Mutations in a minibinder against alkaline phosphatase

The target is alkaline phosphatase from Neognathae, possibly a single domain of it: AVGIVTTTRVQHASPSGTYAHVVDRNWYADASMPQEARQQGCKDIAWQLVHNVDINVILGGGRKYMTPAGTPDPEYPADSSQNGIREDGNNLIDMWLEARPGARYVWNRTEMLAAAADPNVNYLMGLFEPVDTKYNLVRNTTLDPSLTEMTEAAITVLSRNPKGFYLFVEDKLGLVHLGP

The starting design is a minibinder of 68 residues: MSEREREDDTNRIIIQYYADTGELEIRMSSSDDPDRRREAIKEAERVLKVLRRLLKGKKLKIYVYRER

The two are predicted to dock like this:
Amino acid sequence: AVGIVTTTRVQHASPSGTYAHVVDRNWYADASMPQEARQQGCKDIAWQLVHNVDINVILGGGRKYMTPAGTPDPEYPADSSQNGIREDGNNLIDMWLEARPGARYVWNRTEMLAAAADPNVNYLMGLFEPVDTKYNLVRNTTLDPSLTEMTEAAITVLSRNPKGFYLFVEDKLGLVHLGP
Amino acid sequence: MSEREREDDTNRIIIQYYADTGELEIRMSSSDDPDRRREAIKEAERVLKVLRRLLKGKKLKIYVYRER
Repeated sequence: AVGIVTTTRVQHASPSGTYAHVVDRNWYADASMPQEARQQGCKDIAWQLVHNVDINVILGGGRKYMTPAGTPDPEYPADSSQNGIREDGNNLIDMWLEARPGARYVWNRTEMLAAAADPNVNYLMGLFEPVDTKYNLVRNTTLDPSLTEMTEAAITVLSRNPKGFYLFVEDKLGLVHLGP
Repeated sequence: MSEREREDDTNRIIIQYYADTGELEIRMSSSDDPDRRREAIKEAERVLKVLRRLLKGKKLKIYVYRER
């Protein structure tokens, strides 16, 4: 089993280096790509996270790169700047879930803790911010899990695999305060 | 910020568990900043406590590596 836990958007260059082949590390979604690249069939990092690899646990930020343009963000529904941005009309979260039996998607701390405690969950995607930088200055401890909480949830789910696991944990010091 | 600047500010832990042998490998790297290095060590200690709890009853062979 394989897991990624990060304090950044999961599409960021460091975590994405395990699964993504892109010319520009800022190609988080199709809307972030040049039109020529899209027309030539190049795929953004979020698309490759869903389609190119089989990762059991994905915890971090980056909700906006996963949903169609105009999709309201569940944490900031009145702030249209936080809406999904995909121009292809795809909901990559739905695609990820449909492809993986036992998968669960969560967007807040309470749901993550419940999903990790559910022994039927074999795949967990948790996306706790639309991006990474805006909310990292003041973490909402009710909605946003700490790095430690994400890491424990990841280990809990990954430990269900009888053969073992590989877990990548990355903590980027931007304006993020670590831990509980 | 460039990728190099983010990596200079980055703490990283890679955990590999091999259930058939009981081997548990923890590879860590940290920023050069002393406070961040201290945080990385504390995080690794927390991770190890979680692993020992979740893998309680298994004979573990634990290897910790610092990658610089």

Every structure and every effect on binding described here comes from computation, and none has been measured.

The first design carries E5W, and its predicted affinity is about the same as that of the reference, meaning the best design so far, here the starting sequence. Glu5, in the binder's first helix, only grazes target Lys172. The much larger tryptophan lies against target Thr8, His12, Lys134, Lys172 and Leu175, and binder Glu3 picks up a contact with target His177. The contacts do not explain why this broader footprint brings no benefit, and the mutation is not kept.

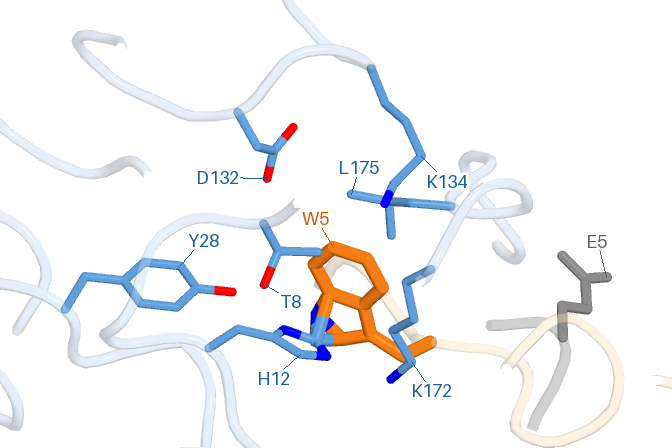
E5W, with the old binder laid onto the new pose, shows the old side chain in gray, the new one in orange and target residues including His12, Lys134 and Lys172 in blue. These views use one predicted model apiece and draw its polar contacts as dashes; some don't hold up in repeat predictions, and the text doesn't count them.

I13L, in the binder's first strand, is computed to be neutral. Isoleucine and leucine make the same main-chain hydrogen bond with target Val169, part of the pairing between this strand and a strand of the target. The two side chains match in size and hydrophobicity, and the difference in branching appears to matter little. Ile13 stays.

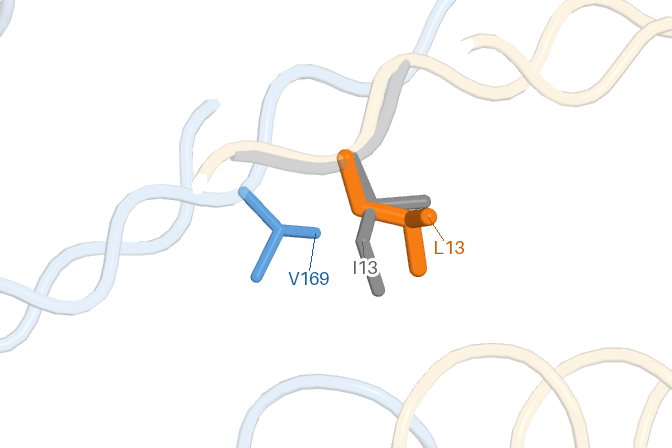
I13L is shown beside target Val169.

With A19M, predicted affinity decreases sharply. Ala19 sits in the loop after the first strand, where it touches target Lys163 and forms a backbone hydrogen bond with it. Methionine preserves these interactions and also reaches target Pro162, but binder Tyr17 loses its contact with target Gly164. A long side chain may disturb the close fit between the end of the strand and this target loop. The reference keeps alanine.

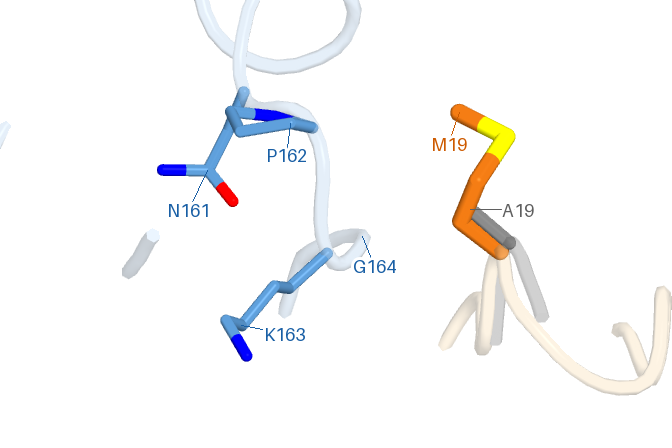
A19M is shown with target Asn161, Pro162, Lys163 and Gly164.

The double mutation I13A/E39D is computed to be unfavorable and is dropped. Ala13 still makes the backbone hydrogen bond to target Val169, while position 39, in the binder's second helix, has no stable contact with the target as either glutamate or aspartate. Binder Arg12 gains some packing against target Glu170. Removing hydrophobic bulk at position 13 could leave the paired strand less well supported, but the contacts show no such loss, and the two mutations are not tested apart.

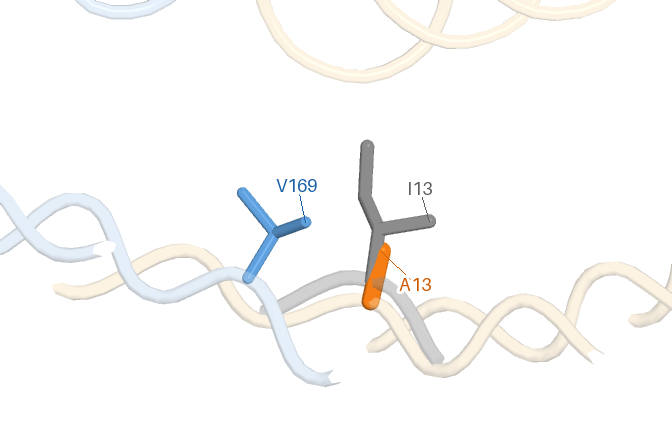
I13A is shown next to target Val169.

I13D is computed to be strongly unfavorable. Whereas Ile13 pairs with target Val169, the aspartate design cannot be placed reliably on the target, so its contacts are unknown. Aspartate is a poor strand former and is costly to shield from water. Together with the leucine and alanine designs, this suggests that position 13 needs a sizeable hydrophobic side chain, even though its visible contact is through the backbone. The reference is unchanged.

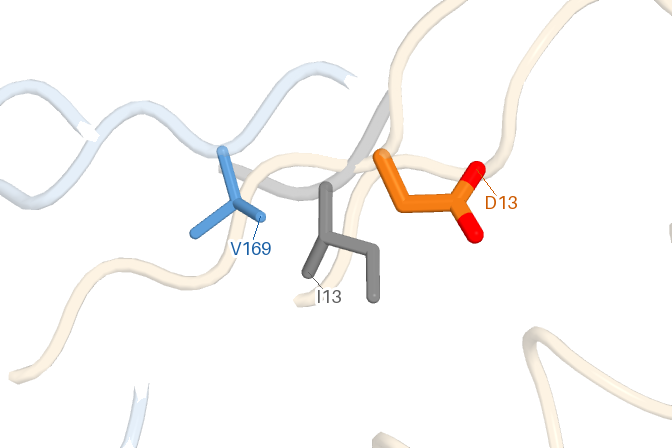
I13D is shown near target Val169, with the variant laid onto the earlier design's pose.

R6H/D9W changes two residues of the first helix and leaves predicted affinity essentially where it was. His6 rests against target Lys172, which Arg6 only brushes. Trp9 gives up the backbone hydrogen bond between Asp9 and target Leu173 and instead meets target His177. The gains and the loss may offset each other, and neither mutation is carried forward.

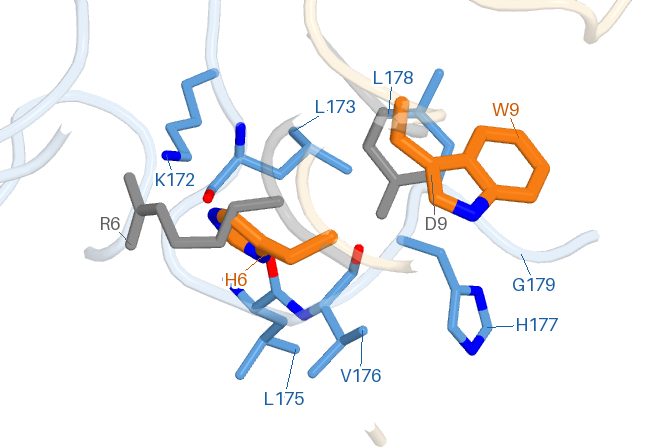
R6H/D9W is shown with target residues including Lys172, Leu173 and His177.

With D9Y, predicted affinity increases. Tyrosine also gives up the backbone hydrogen bond to target Leu173, but it settles against that leucine, a better partner for an aromatic ring than for a carboxylate. Binder Met1 now contacts Leu173 as well, while binder Arg36 no longer does, and binder Glu3 and Glu7 form salt bridges with target Lys172. The benefit may come from better seating of the whole first helix. An aromatic ring is no guarantee of that, since tryptophan, tried alongside R6H, gives no gain. The D9Y design becomes the reference.

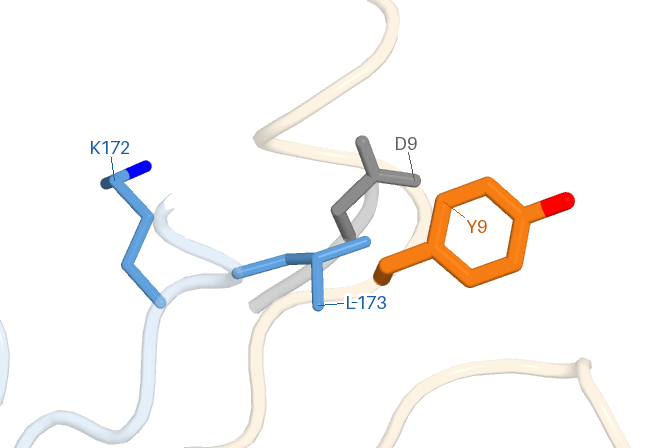
D9Y is shown with target Lys172 and Leu173.

N11A, made on this new reference, causes a large decrease in predicted affinity. Position 11 begins the first strand, and its backbone hydrogen bond with target Asp171 survives. The losses lie elsewhere: binder Met1 leaves target Leu173, and target Lys172 loses both its salt bridge to binder Glu3 and its contact with binder Arg6. Asparagine often stabilizes the backbone near a turn, so it may help position the preceding helix. Asn11 is retained.

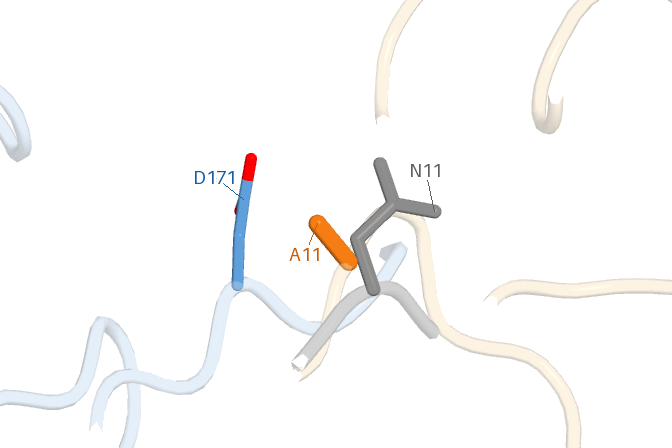
N11A is shown beside target Asp171.

E7D shortens an acidic side chain of the first helix and is computed to be unfavorable. Aspartate still forms the salt bridge with target Lys172, but neighboring binder Arg6 loses its contact with that lysine. Making the same ion pair with a shorter reach probably requires a local adjustment, so conserving the charge is not enough here. Glu7 stays.

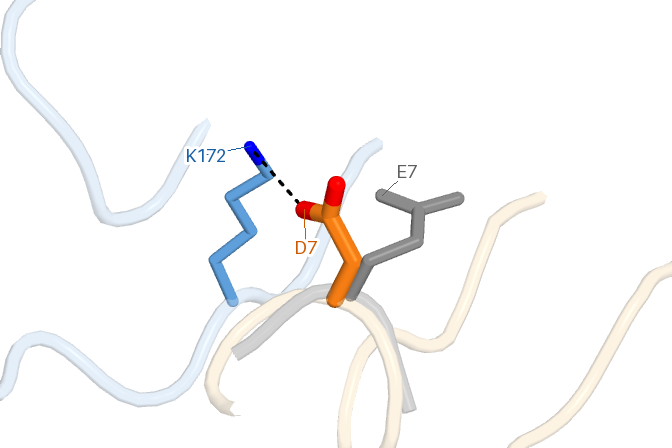
E7D is shown with target Lys172.

Q16N makes no appreciable difference to predicted affinity. Glutamine and asparagine at this first-strand position both lie against target Tyr166. The contact appears to tolerate a shorter amide, and the reference keeps Gln16.

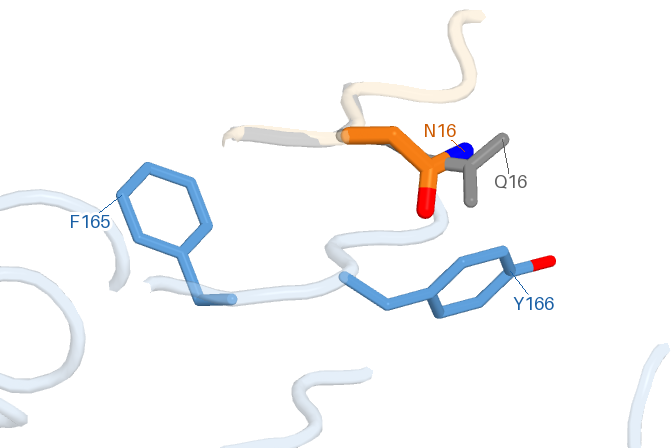
Q16N is shown alongside target Phe165 and Tyr166.

Predicted affinity decreases steeply for N11A/I15V. Both strand positions keep their backbone hydrogen bonds, to target Asp171 and Leu167 respectively. Val15 still touches target Phe165 but lacks the packing that isoleucine makes against Leu167, and binder Leu51 gains a contact with Phe165. The binder's N-terminal region again loosens, with Met1 leaving target Leu173 and Glu3 and Glu7 losing their salt bridges to target Lys172. N11A alone is already strongly unfavorable, so I15V evidently fails to rescue it, but its own effect is unknown. Neither is kept.

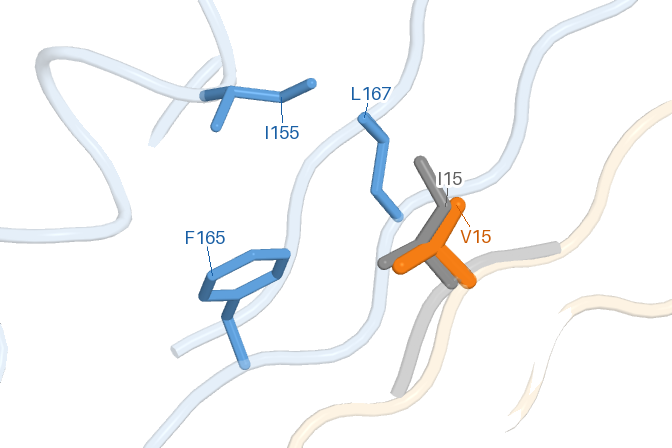
I15V is shown with target Ile155, Phe165 and Leu167.

E3D/R6K, a pair of charge-preserving mutations in the first helix, is computed to be unfavorable. In the reference, Glu3 hydrogen bonds to target His12 and pairs with target Lys172, whereas Asp3 holds no lasting contact. Arg6 forms a salt bridge with target Asp132, lies along Lys172 and donates a hydrogen bond to the backbone of target Leu173, while Lys6 merely skims Leu173. Binder Arg46 also loses contact with target Thr148. Glutamate's reach and arginine's branched hydrogen-bonding group may both matter, although their shares cannot be separated. The design is set aside.

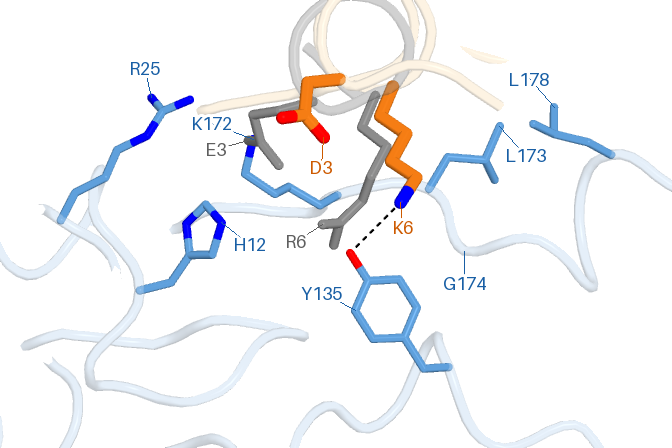
E3D/R6K is shown with target residues including His12, Lys172 and Leu173.

For M1Y/N11H, the decrease in predicted affinity is large. Met1 nestles against target Leu173 and Leu175, but Tyr1 finds no steady partner. His11 retains the backbone hydrogen bond with target Asp171 and adds packing against it. The binder shifts on the target, bringing its Val47 to target Ile155 and its Leu51 to target Phe165, while its Glu3, Arg6 and Glu7 lose their interactions with target Lys172. Either mutation could be responsible, though the loosened first helix resembles that of the other designs lacking Asn11. Both are discarded.

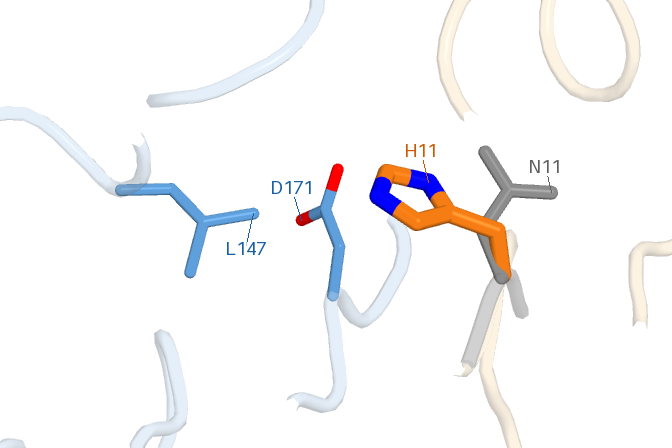
N11H is shown with target Leu147 and Asp171.

E43L/L54E, in the binder's second helix, is computed to be favorable. Leu43 loses the hydrogen bond from glutamate to target Thr148 but stays against Leu147 and Thr148 of the target helix, where a nonpolar side chain may be cheaper to bury. Leu54 touches target Ile155 and Thr156, whereas Glu54 hydrogen bonds to Thr156 and contacts both it and target Ser159, a hydroxyl-bearing patch that plausibly suits a polar residue.

The neighbors rearrange too. Binder Arg46 takes over the salt bridge to target Glu152 from binder Arg53, which now hydrogen bonds to Thr156, and binder Val47 meets Ile155. Farther away, binder Arg6 loses its packing against target Lys172. The gain cannot be assigned to either mutation alone, and both join D9Y in the reference.

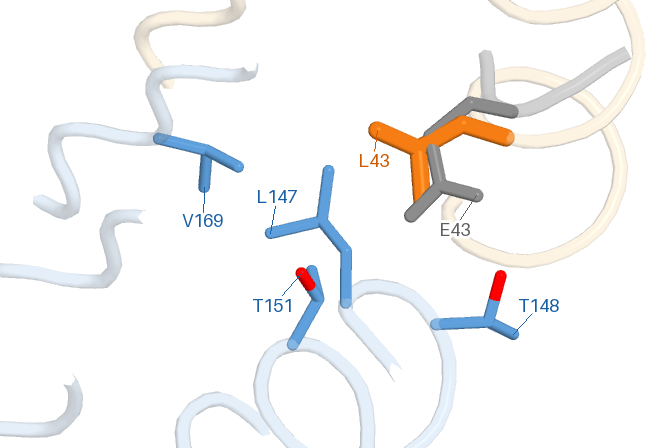
E43L is shown with target Leu147, Thr148, Thr151 and Val169.

E39L leaves predicted affinity about level. In the current reference, Glu39 lies near the like charge of target Asp171. Leucine removes that apparent repulsion but makes only glancing contact with the aspartate, and binder Thr10 gains a hydrogen bond to target Lys172. The repulsion may be mild to begin with, perhaps because binder Arg36 already pairs with Asp171. The mutation is not adopted.

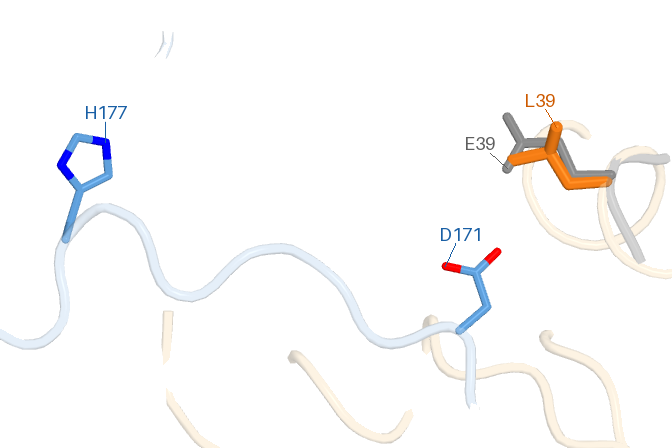
E39L is shown near target Asp171 and His177.

Q16R is computed to be neutral as well. Arginine rests against target Tyr166 as glutamine does, and its charge finds no partner. With glutamine, asparagine and arginine faring alike, this position seems tolerant of polar side chains of different lengths. Gln16 remains.

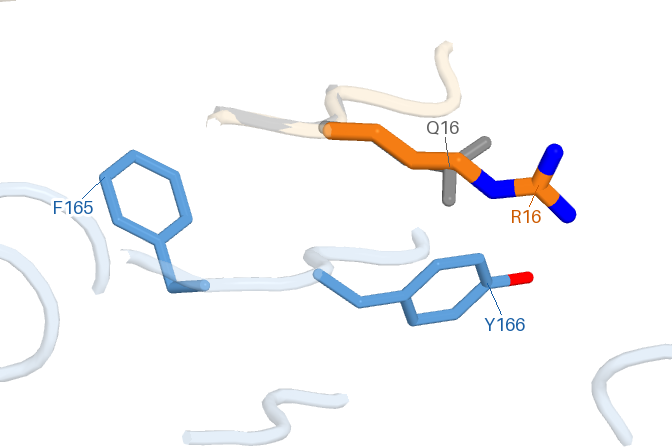
Q16R is shown with target Phe165 and Tyr166.

The best design overall carries D9Y/E43L/L54E, with higher predicted affinity than the start and a confidently modelled interface: MSEREREDYTNRIIIQYYADTGELEIRMSSSDDPDRRREAIKLAERVLKVLRRELKGKKLKIYVYRER

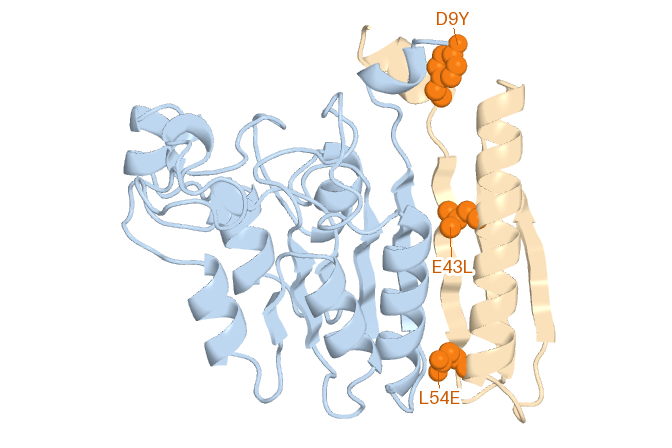
The final complex shows the target in pale blue and the binder in pale orange, with the side chains changed by D9Y/E43L/L54E as orange spheres.

Against this target, the predictions favor a binder strand, here residues 11 to 17, that pairs backbone to backbone with target Phe165 through Asp171. Binder Ile14 and Ile15 cover the target strand's aromatic and aliphatic side chains. The favored residues are asparagine at binder position 11, a large aliphatic residue such as isoleucine or leucine at 13, and a small alanine just past the strand at 19, while position 16 accepts several polar side chains.

On the binder's first helix, the predictions favor tyrosine at 9, against target Leu173, and long charged side chains around target Lys172, namely Glu7 and the Glu3 and Arg6 combination. On the second helix, they favor nonpolar Leu43 by target Leu147 together with polar Glu54 by target Thr156 and Ser159, with binder Val47, Val50 and Leu51 covering target Ile155 between them. They argue against replacing binder Asn11, placing aspartate at 13 or methionine at 19, and shortening the first helix's charged side chains. Extra bulk at position 5 and removal of the charge at 39 bring no predicted gain.